# Fitting a minibinder to an HdeA/HdeB family protein

A binder for this site on the HdeA/HdeB family protein of *Rivihabitans pingtungensis* faces a mixed chemical problem. The largely helical surface presents greasy methionine, leucine and proline side chains alongside an arginine and several aspartates. Covering the first group sheds water favorably, while covering the second is costly unless the charges find partners.

Target sequence: MNVRLCAPLLAALSLSPLALADTPAQRCQDLLESGMRMAGWEQHCQFNAGVAPALRAAYMQAGCPGIIKDDTVDRTVRQLDAELNGQIQRAGSEAAFCTAVRPAYEDIVGAMPRGR

Starting binder, 64 residues: MSKIDRIKALIREAAARSDGEPLTDDEIEELAEHMLELAERNGGENTVEELEVALRHYRRFGPR

Predicted structure:
Amino acid sequence: MNVRLCAPLLAALSLSPLALADTPAQRCQDLLESGMRMAGWEQHCQFNAGVAPALRAAYMQAGCPGIIKDDTVDRTVRQLDAELNGQIQRAGSEAAFCTAVRPAYEDIVGAMPRGR
Amino acid sequence: MSKIDRIKALIREAAARSDGEPLTDDEIEELAEHMLELAERNGGENTVEELEVALRHYRRFGPR
């Protein structure tokens, strides 16, 4: 009784760190955060390479609306809105922010799969 | 009526039951294609309630 109870709990805990890095939930959260961050950059800076639409498509195709709770989406939106507003403030203006992040945006565009 | 046309009709119903800006025909087509592929992959059928959830998430990626 005691040994079998302890072993399953310890085994599950030991597997969790690496498995959670590749779980569907972690993948969906990454797509959500990346997609919403790119949506904010594209809207504020008039970047139009379609990064946010591509990440939205990946999010929908992975079935993420059935995996990520609405409360998590709402919390993520608030966090990314605060992130963007803070970045704009630290840059001094929207234009300064957009100039600063354009190279990173172009690197992301260059890393997007083209044959997939 | 094709499967994709049926899903588009359900998306329009889901949009009518929710708050938000009207979807464009291109957005309806895109979402319907995603939901059809997902349903075929998983062996399920789309319901208006499932599409309401999907639509809420889809709109969160939109312009703010």

All structures and binding effects here are computed predictions, with nothing measured.

The binder begins with helix 2 lying along target Ala57, Met60, Gln61 and Gly63, while helix 3 reaches target Tyr59, Pro65, Asp70 and Asp74. Target residues are always labelled as such, and all others belong to the binder. Each mutant is compared with its parent, the best design so far.

## 1. Glu37Asp and Tyr58Glu

With Glu37Asp and Tyr58Glu, computed binding goes down sharply. Glu58 still touches target Arg56 and Met60 but lacks tyrosine's hydrogen bond to that arginine. Position 37 had little contact to lose, while Arg64 lets go of target Gln43 and Asp81. Trading a ring for a charge beside methionine is a plausible cost, though the substitutions are not tested separately.

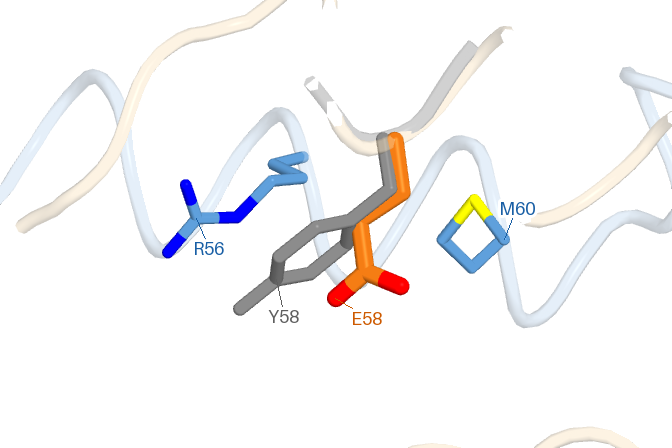
Tyr58Glu beside target Arg56 and Met60, with the old side chain gray, the new one orange and target residues blue. Here and below, any dashes link polar atoms that lie close in one sampled model; the text follows the consensus of the predictions, so the two can differ.

## 2. Ala54Leu and Arg64Ser

The Ala54Leu and Arg64Ser mutant is far less likely to bind, by the model. In the parent, Ala54 sits against target Pro65 and Arg64 pairs with target Asp81. Leucine may crowd the proline, and serine cannot form a salt bridge, but the mutant has no reliable placement in which to check either idea.

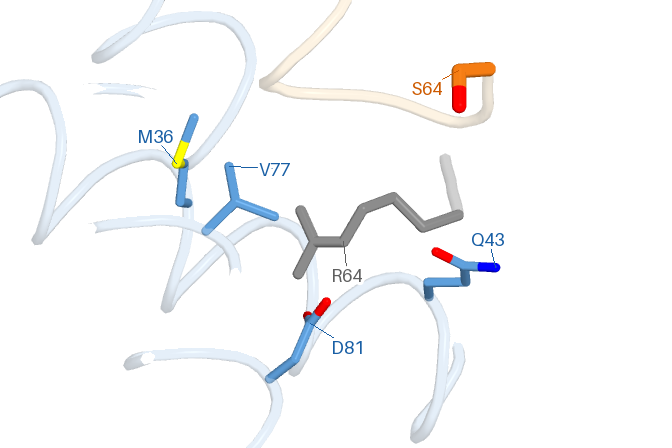
Arg64Ser near target Gln43 and Asp81, with the mutant laid onto the parent's pose.

## 3. Leu38Glu and Arg56Gln

Together, Leu38Glu and Arg56Gln are predicted to diminish binding greatly. They remove a nonpolar contact with target Gly63 and the charge that pairs binder Arg56 with target Asp70. Either loss could matter, and how this mutant would sit is uncertain.

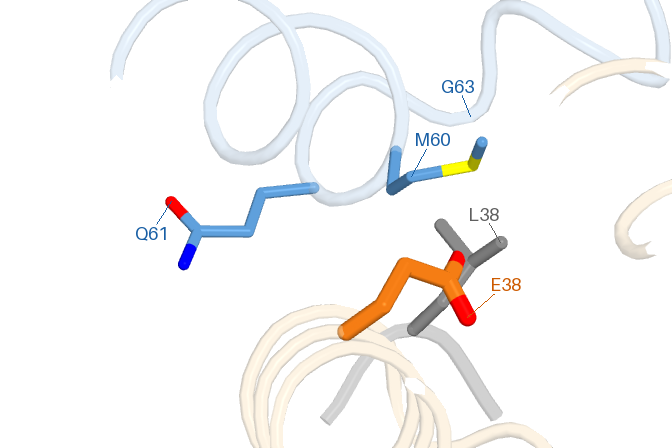
Leu38Glu beside target Met60, Gln61 and Gly63.

## 4. His34Pro and Leu38Tyr

The modelled interaction gets stronger with His34Pro and Leu38Tyr, and both are carried forward. Pro34 keeps histidine's contacts with target Ala57, Met60 and Gln61. Tyr38 spreads over target Gln61, Ala62 and Gly63, where leucine reached only the glycine.

Nearby, Leu31 and Met35 now meet target Met60, and Glu37 hydrogen-bonds to target Gln61. Proline often disrupts helices, yet here helix 2 seems to fit more closely. That apparently outweighs losing the Tyr58 hydrogen bond and both polar links from Arg64.

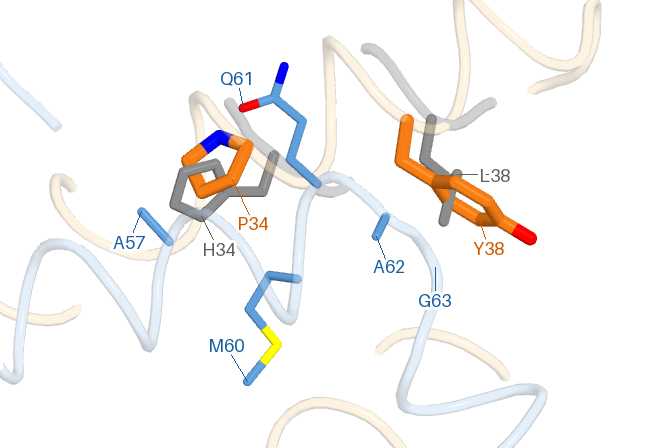
His34Pro and Leu38Tyr against target Ala57, Met60, Gln61, Ala62 and Gly63.

## 5. Ala54Val and Arg60Trp

Computed binding falls steeply with Ala54Val and Arg60Trp. Val54 still meets target Pro65. Trp60 keeps contact with target Val73 and lies against target Asp70, but gives up the salt bridge to target Asp74. Added bulk at either position may be responsible, and branched valine also suits a helix less well than alanine.

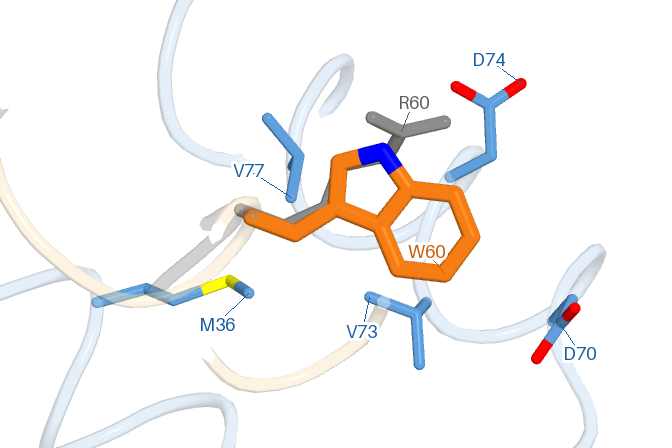
Arg60Trp among target Asp70, Val73 and Asp74.

## 6. Arg41Lys and Ala54Gln

Arg41Lys with Ala54Gln makes binding much less likely, by the model. The parent's Arg41 hydrogen-bonds to the backbone of target Gln61, and Ala54 rests on target Pro65. No dependable arrangement emerges for the mutant. Position 54 again looks short of room, although every enlargement has come with a second substitution.

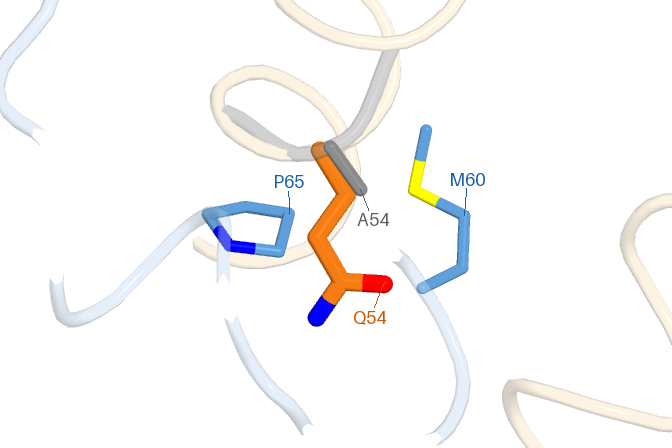
Ala54Gln next to target Met60 and Pro65.

## 7. Glu37Ala and Asn46Leu

Glu37Ala and Asn46Leu are predicted to boost binding, and this mutant becomes the parent. Ala37 stays against target Gln61 without glutamate's hydrogen bond, and loop position 46 makes no lasting target contact before or after. The contacts do not explain the gain, though alanine's preference for helices might contribute.

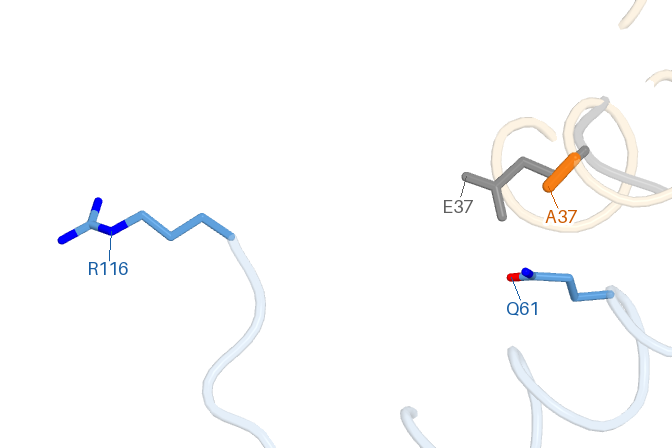
Glu37Ala with target Gln61 and Arg116.

## 8. Tyr58Leu

Tyr58Leu alone makes the modelled interaction much weaker. Like tyrosine, leucine touches target Arg56 and Met60, but the contacts of helix 2 rearrange. Leu31 shifts from target Met60 to target Arg56, and Pro34 and Ala37 leave target Gln61, although Tyr38 picks up target Met60 and Pro65. A broad ring at 58 may help keep the neighboring helix seated.

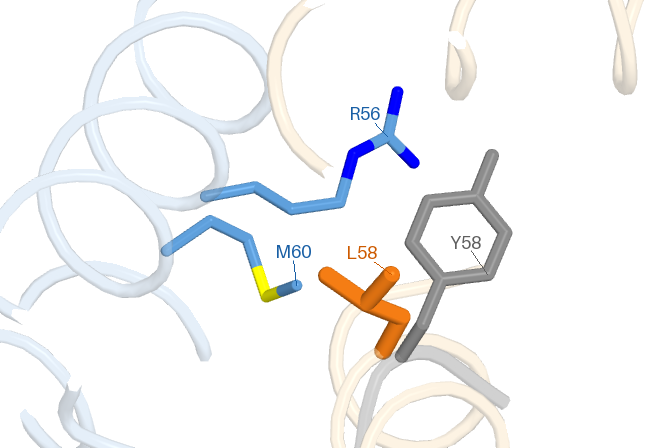
Tyr58Leu beside target Arg56 and Met60.

## 9. His57Met

After His57Met, computed binding drops a long way. Histidine hydrogen-bonds to target Tyr59 and Asp70 while nestling among target Pro65, Ile68 and Val73. The mutant cannot be placed with confidence. Methionine offers nonpolar bulk without comparable hydrogen bonding, so this pocket probably needs the polar ring.

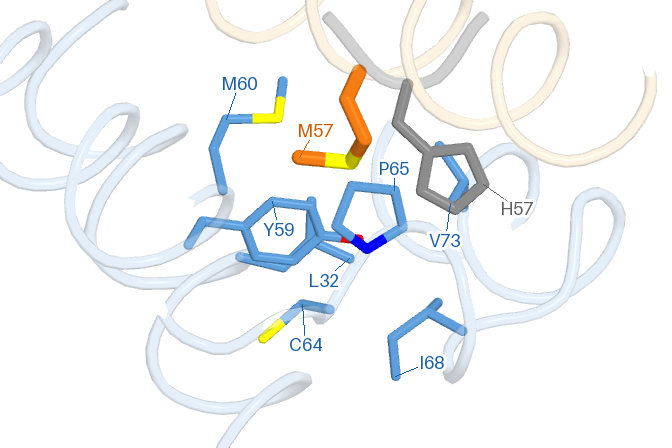
His57Met amid target Tyr59, Pro65, Ile68 and Val73.

## 10. Gly62Glu

Gly62Glu leaves computed binding about the same and is not kept. This loop glycine only grazes target Arg56, and glutamate forms no persistent contact. Placing opposite charges near each other does not guarantee a salt bridge.

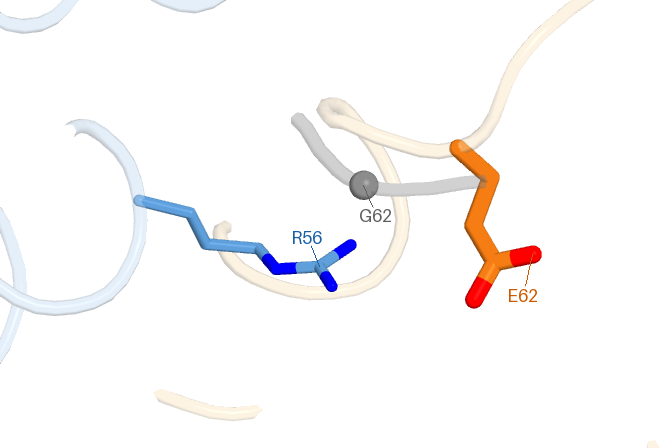
Gly62Glu near target Arg56.

## 11. Tyr38His and Arg60Ala

The modelled interaction gets far weaker with Tyr38His and Arg60Ala. His38 loses tyrosine's hold on target Gln61, Ala62 and Gly63, and Leu31 and Met35 come away from target Met60. Ala60 gives up the salt bridge to target Asp74, while Arg64 regains one with target Asp81. The loosening of helix 2 is a likely cause, but neither substitution is isolated.

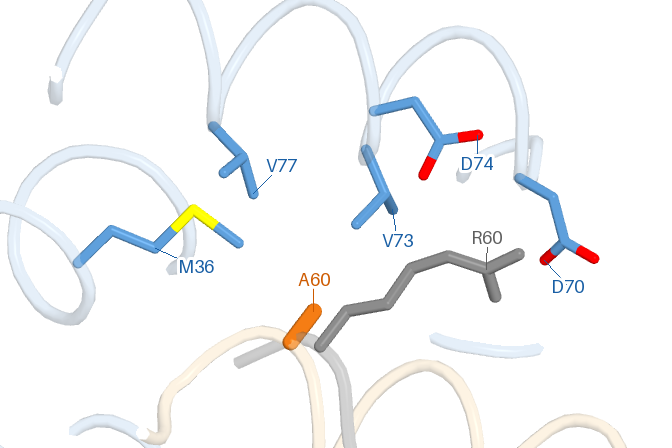
Arg60Ala facing target Met36, Val73, Asp74 and Val77.

## 12. Arg56Glu and Tyr58Gln

By the model, a binder carrying Arg56Glu and Tyr58Gln is much less likely to bind. An acid replaces the arginine that paired with target Asp70, and the ring covering target Arg56 and Met60 disappears. Repulsion and lost packing are both reasonable guesses, with no trustworthy complex to decide between them.

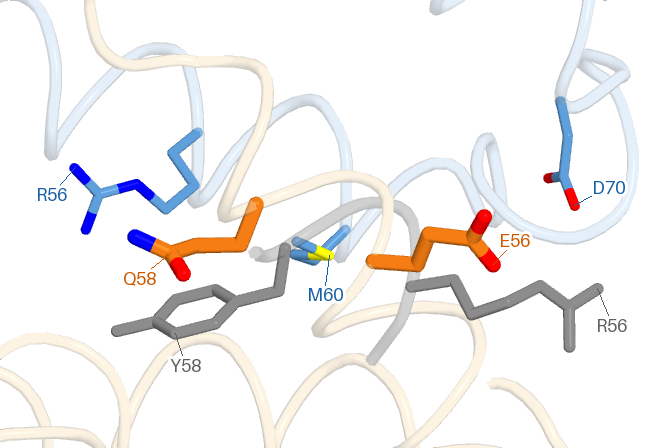
Tyr58Gln and Arg56Glu with target Arg56, Met60 and Asp70.

## 13. Glu30Tyr and Pro34Tyr

Glu30Tyr and Pro34Tyr are predicted to diminish binding severely. Both tyrosines settle on target Met60, while Leu31 and Met35 lose contact with it. The Glu30 salt bridge to target Arg56 goes, as do proline's contacts with target Ala57 and Gln61. The rings may prop helix 2 away, and polar links regained by Tyr58 and Arg64 do not compensate.

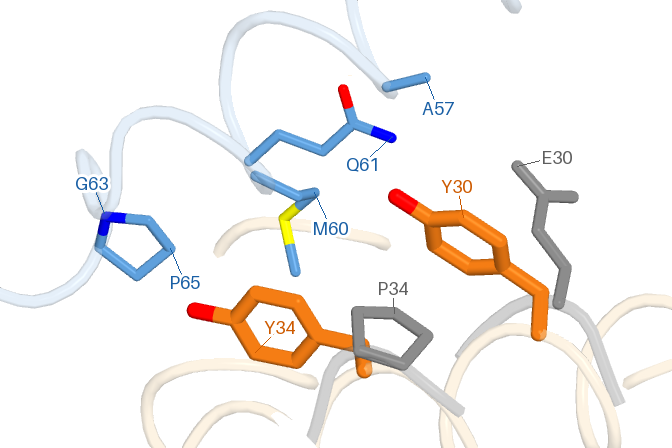
Pro34Tyr and Glu30Tyr near target Ala57, Met60 and Gln61, with the parent laid onto the mutant's pose.

## 14. Met35Val

Computed binding goes down with Met35Val. The long, flexible methionine reaches target Met60, whereas valine makes no consistent target contact. It is probably too short to span the gap.

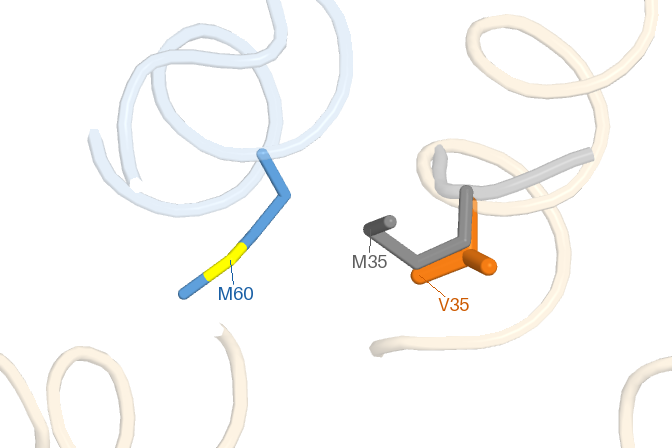
Met35Val opposite target Met60.

## 15. Tyr58Trp

With Tyr58Trp the modelled interaction gets stronger, giving a new parent. Tryptophan keeps the packing against target Arg56 and Met60 and adds a backbone hydrogen bond with that arginine. Elsewhere, Arg64 recovers its salt bridge to target Asp81 and Phe61 leaves target Met36. Flat aromatic faces suit both arginine and methionine, which may explain why tryptophan helps where leucine hurts.

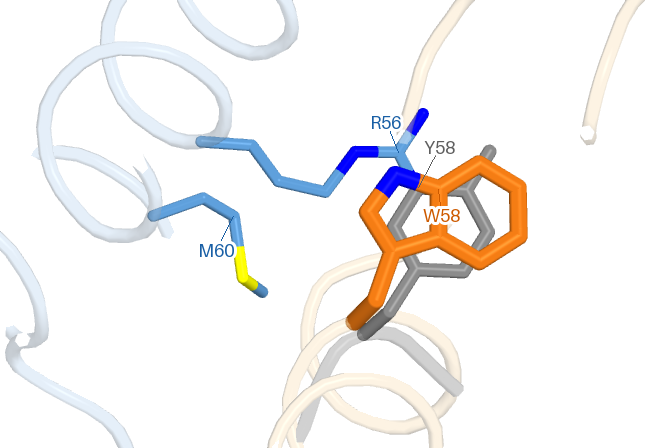
Tyr58Trp beside target Arg56 and Met60.

## 16. Ala37Glu and Tyr38Leu

Ala37Glu and Tyr38Leu restore two starting residues and are predicted to diminish binding. Glu37 recovers its hydrogen bond to target Gln61, while Leu38 touches target Gln61 and Gly63 but misses target Ala62. Since Pro34 is retained, the result suggests that Ala37, Tyr38 or both contribute beyond anything the proline does.

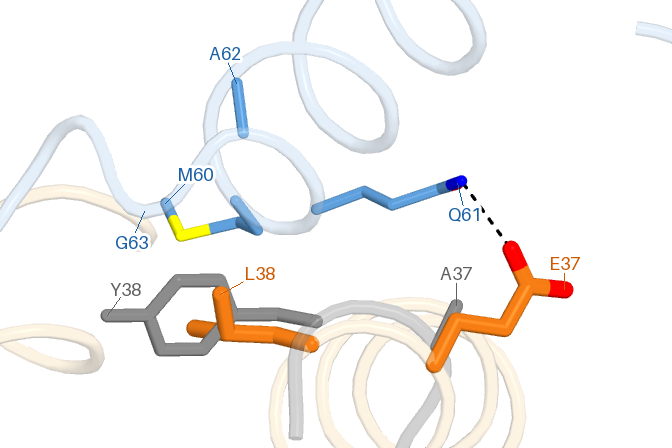
Tyr38Leu and Ala37Glu along target Gln61, Ala62 and Gly63.

## 17. Arg60Gly

Computed binding is essentially unchanged by Arg60Gly, so the parent stays. In this parent, Arg60 bridges to target Asp70 and Asp74, whereas glycine merely brushes target Met36 and Val77. Phe61 regains target Met36, and Trp58 and Arg64 lose their backbone hydrogen bonds to the target. The Arg60 salt bridges appear dispensable, which shifts suspicion in mutants 5 and 11 toward Ala54Val and Tyr38His without proving either responsible.

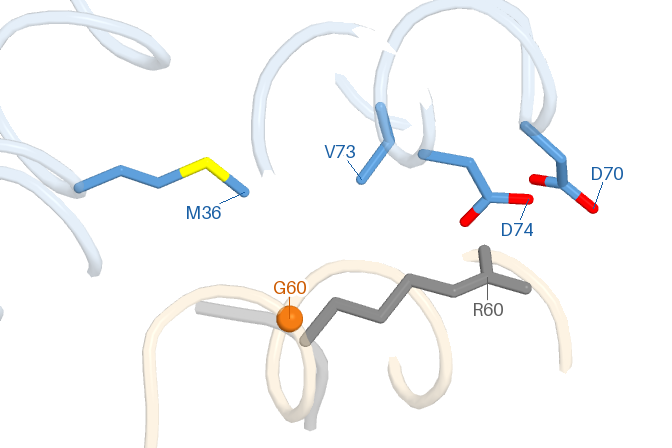
Arg60Gly facing target Met36, Asp70, Val73 and Asp74.

## 18. Phe61Trp

The modelled interaction holds roughly steady with Phe61Trp, which is not carried forward. Tryptophan retains phenylalanine's contacts with target Leu32, Gly35, Leu55, Arg56 and Tyr59, and adds target Leu31 and Met36. The pocket seems to accept the larger ring without rewarding it.

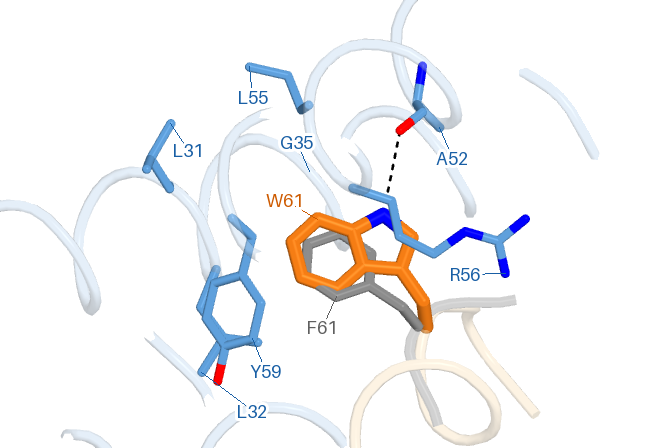
Phe61Trp among target Leu31, Leu32, Gly35, Leu55, Arg56 and Tyr59.

## What this target wants

The best design carries His34Pro, Glu37Ala, Leu38Tyr, Asn46Leu and Tyr58Trp, and its computed binding is far above that of the starting binder.

Final sequence: MSKIDRIKALIREAAARSDGEPLTDDEIEELAEPMLAYAERNGGELTVEELEVALRHWRRFGPR

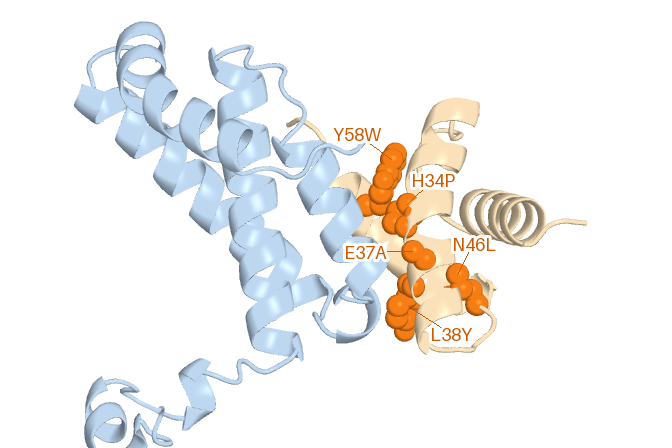
The final complex, with the target pale blue, the binder pale orange and side chains that differ from the start as orange spheres.

The predictions favor close packing around target Met60, supplied by Leu31, a compact Pro34, a long Met35 and an aromatic residue at 58, where tryptophan is the best of those tried. They also favor Ala37 together with Tyr38 over target Gln61 to Gly63. On helix 3, the preferred residues are a hydrogen-bonding histidine at 57, either phenylalanine or tryptophan at 61, and probably a small alanine at 54 against target Pro65.

Glu30, Arg41 and binder Arg56 have polar partners and seem worth keeping, although each is changed only in a double mutant. Arg60 can give way to glycine at little predicted cost, and the role of Leu46 is unresolved. The predictions argue against removing the ring at 57 or 58 and against shortening Met35. Less certainly, they disfavor bulk at 34 or 54 and acids at binder positions 38 or 56.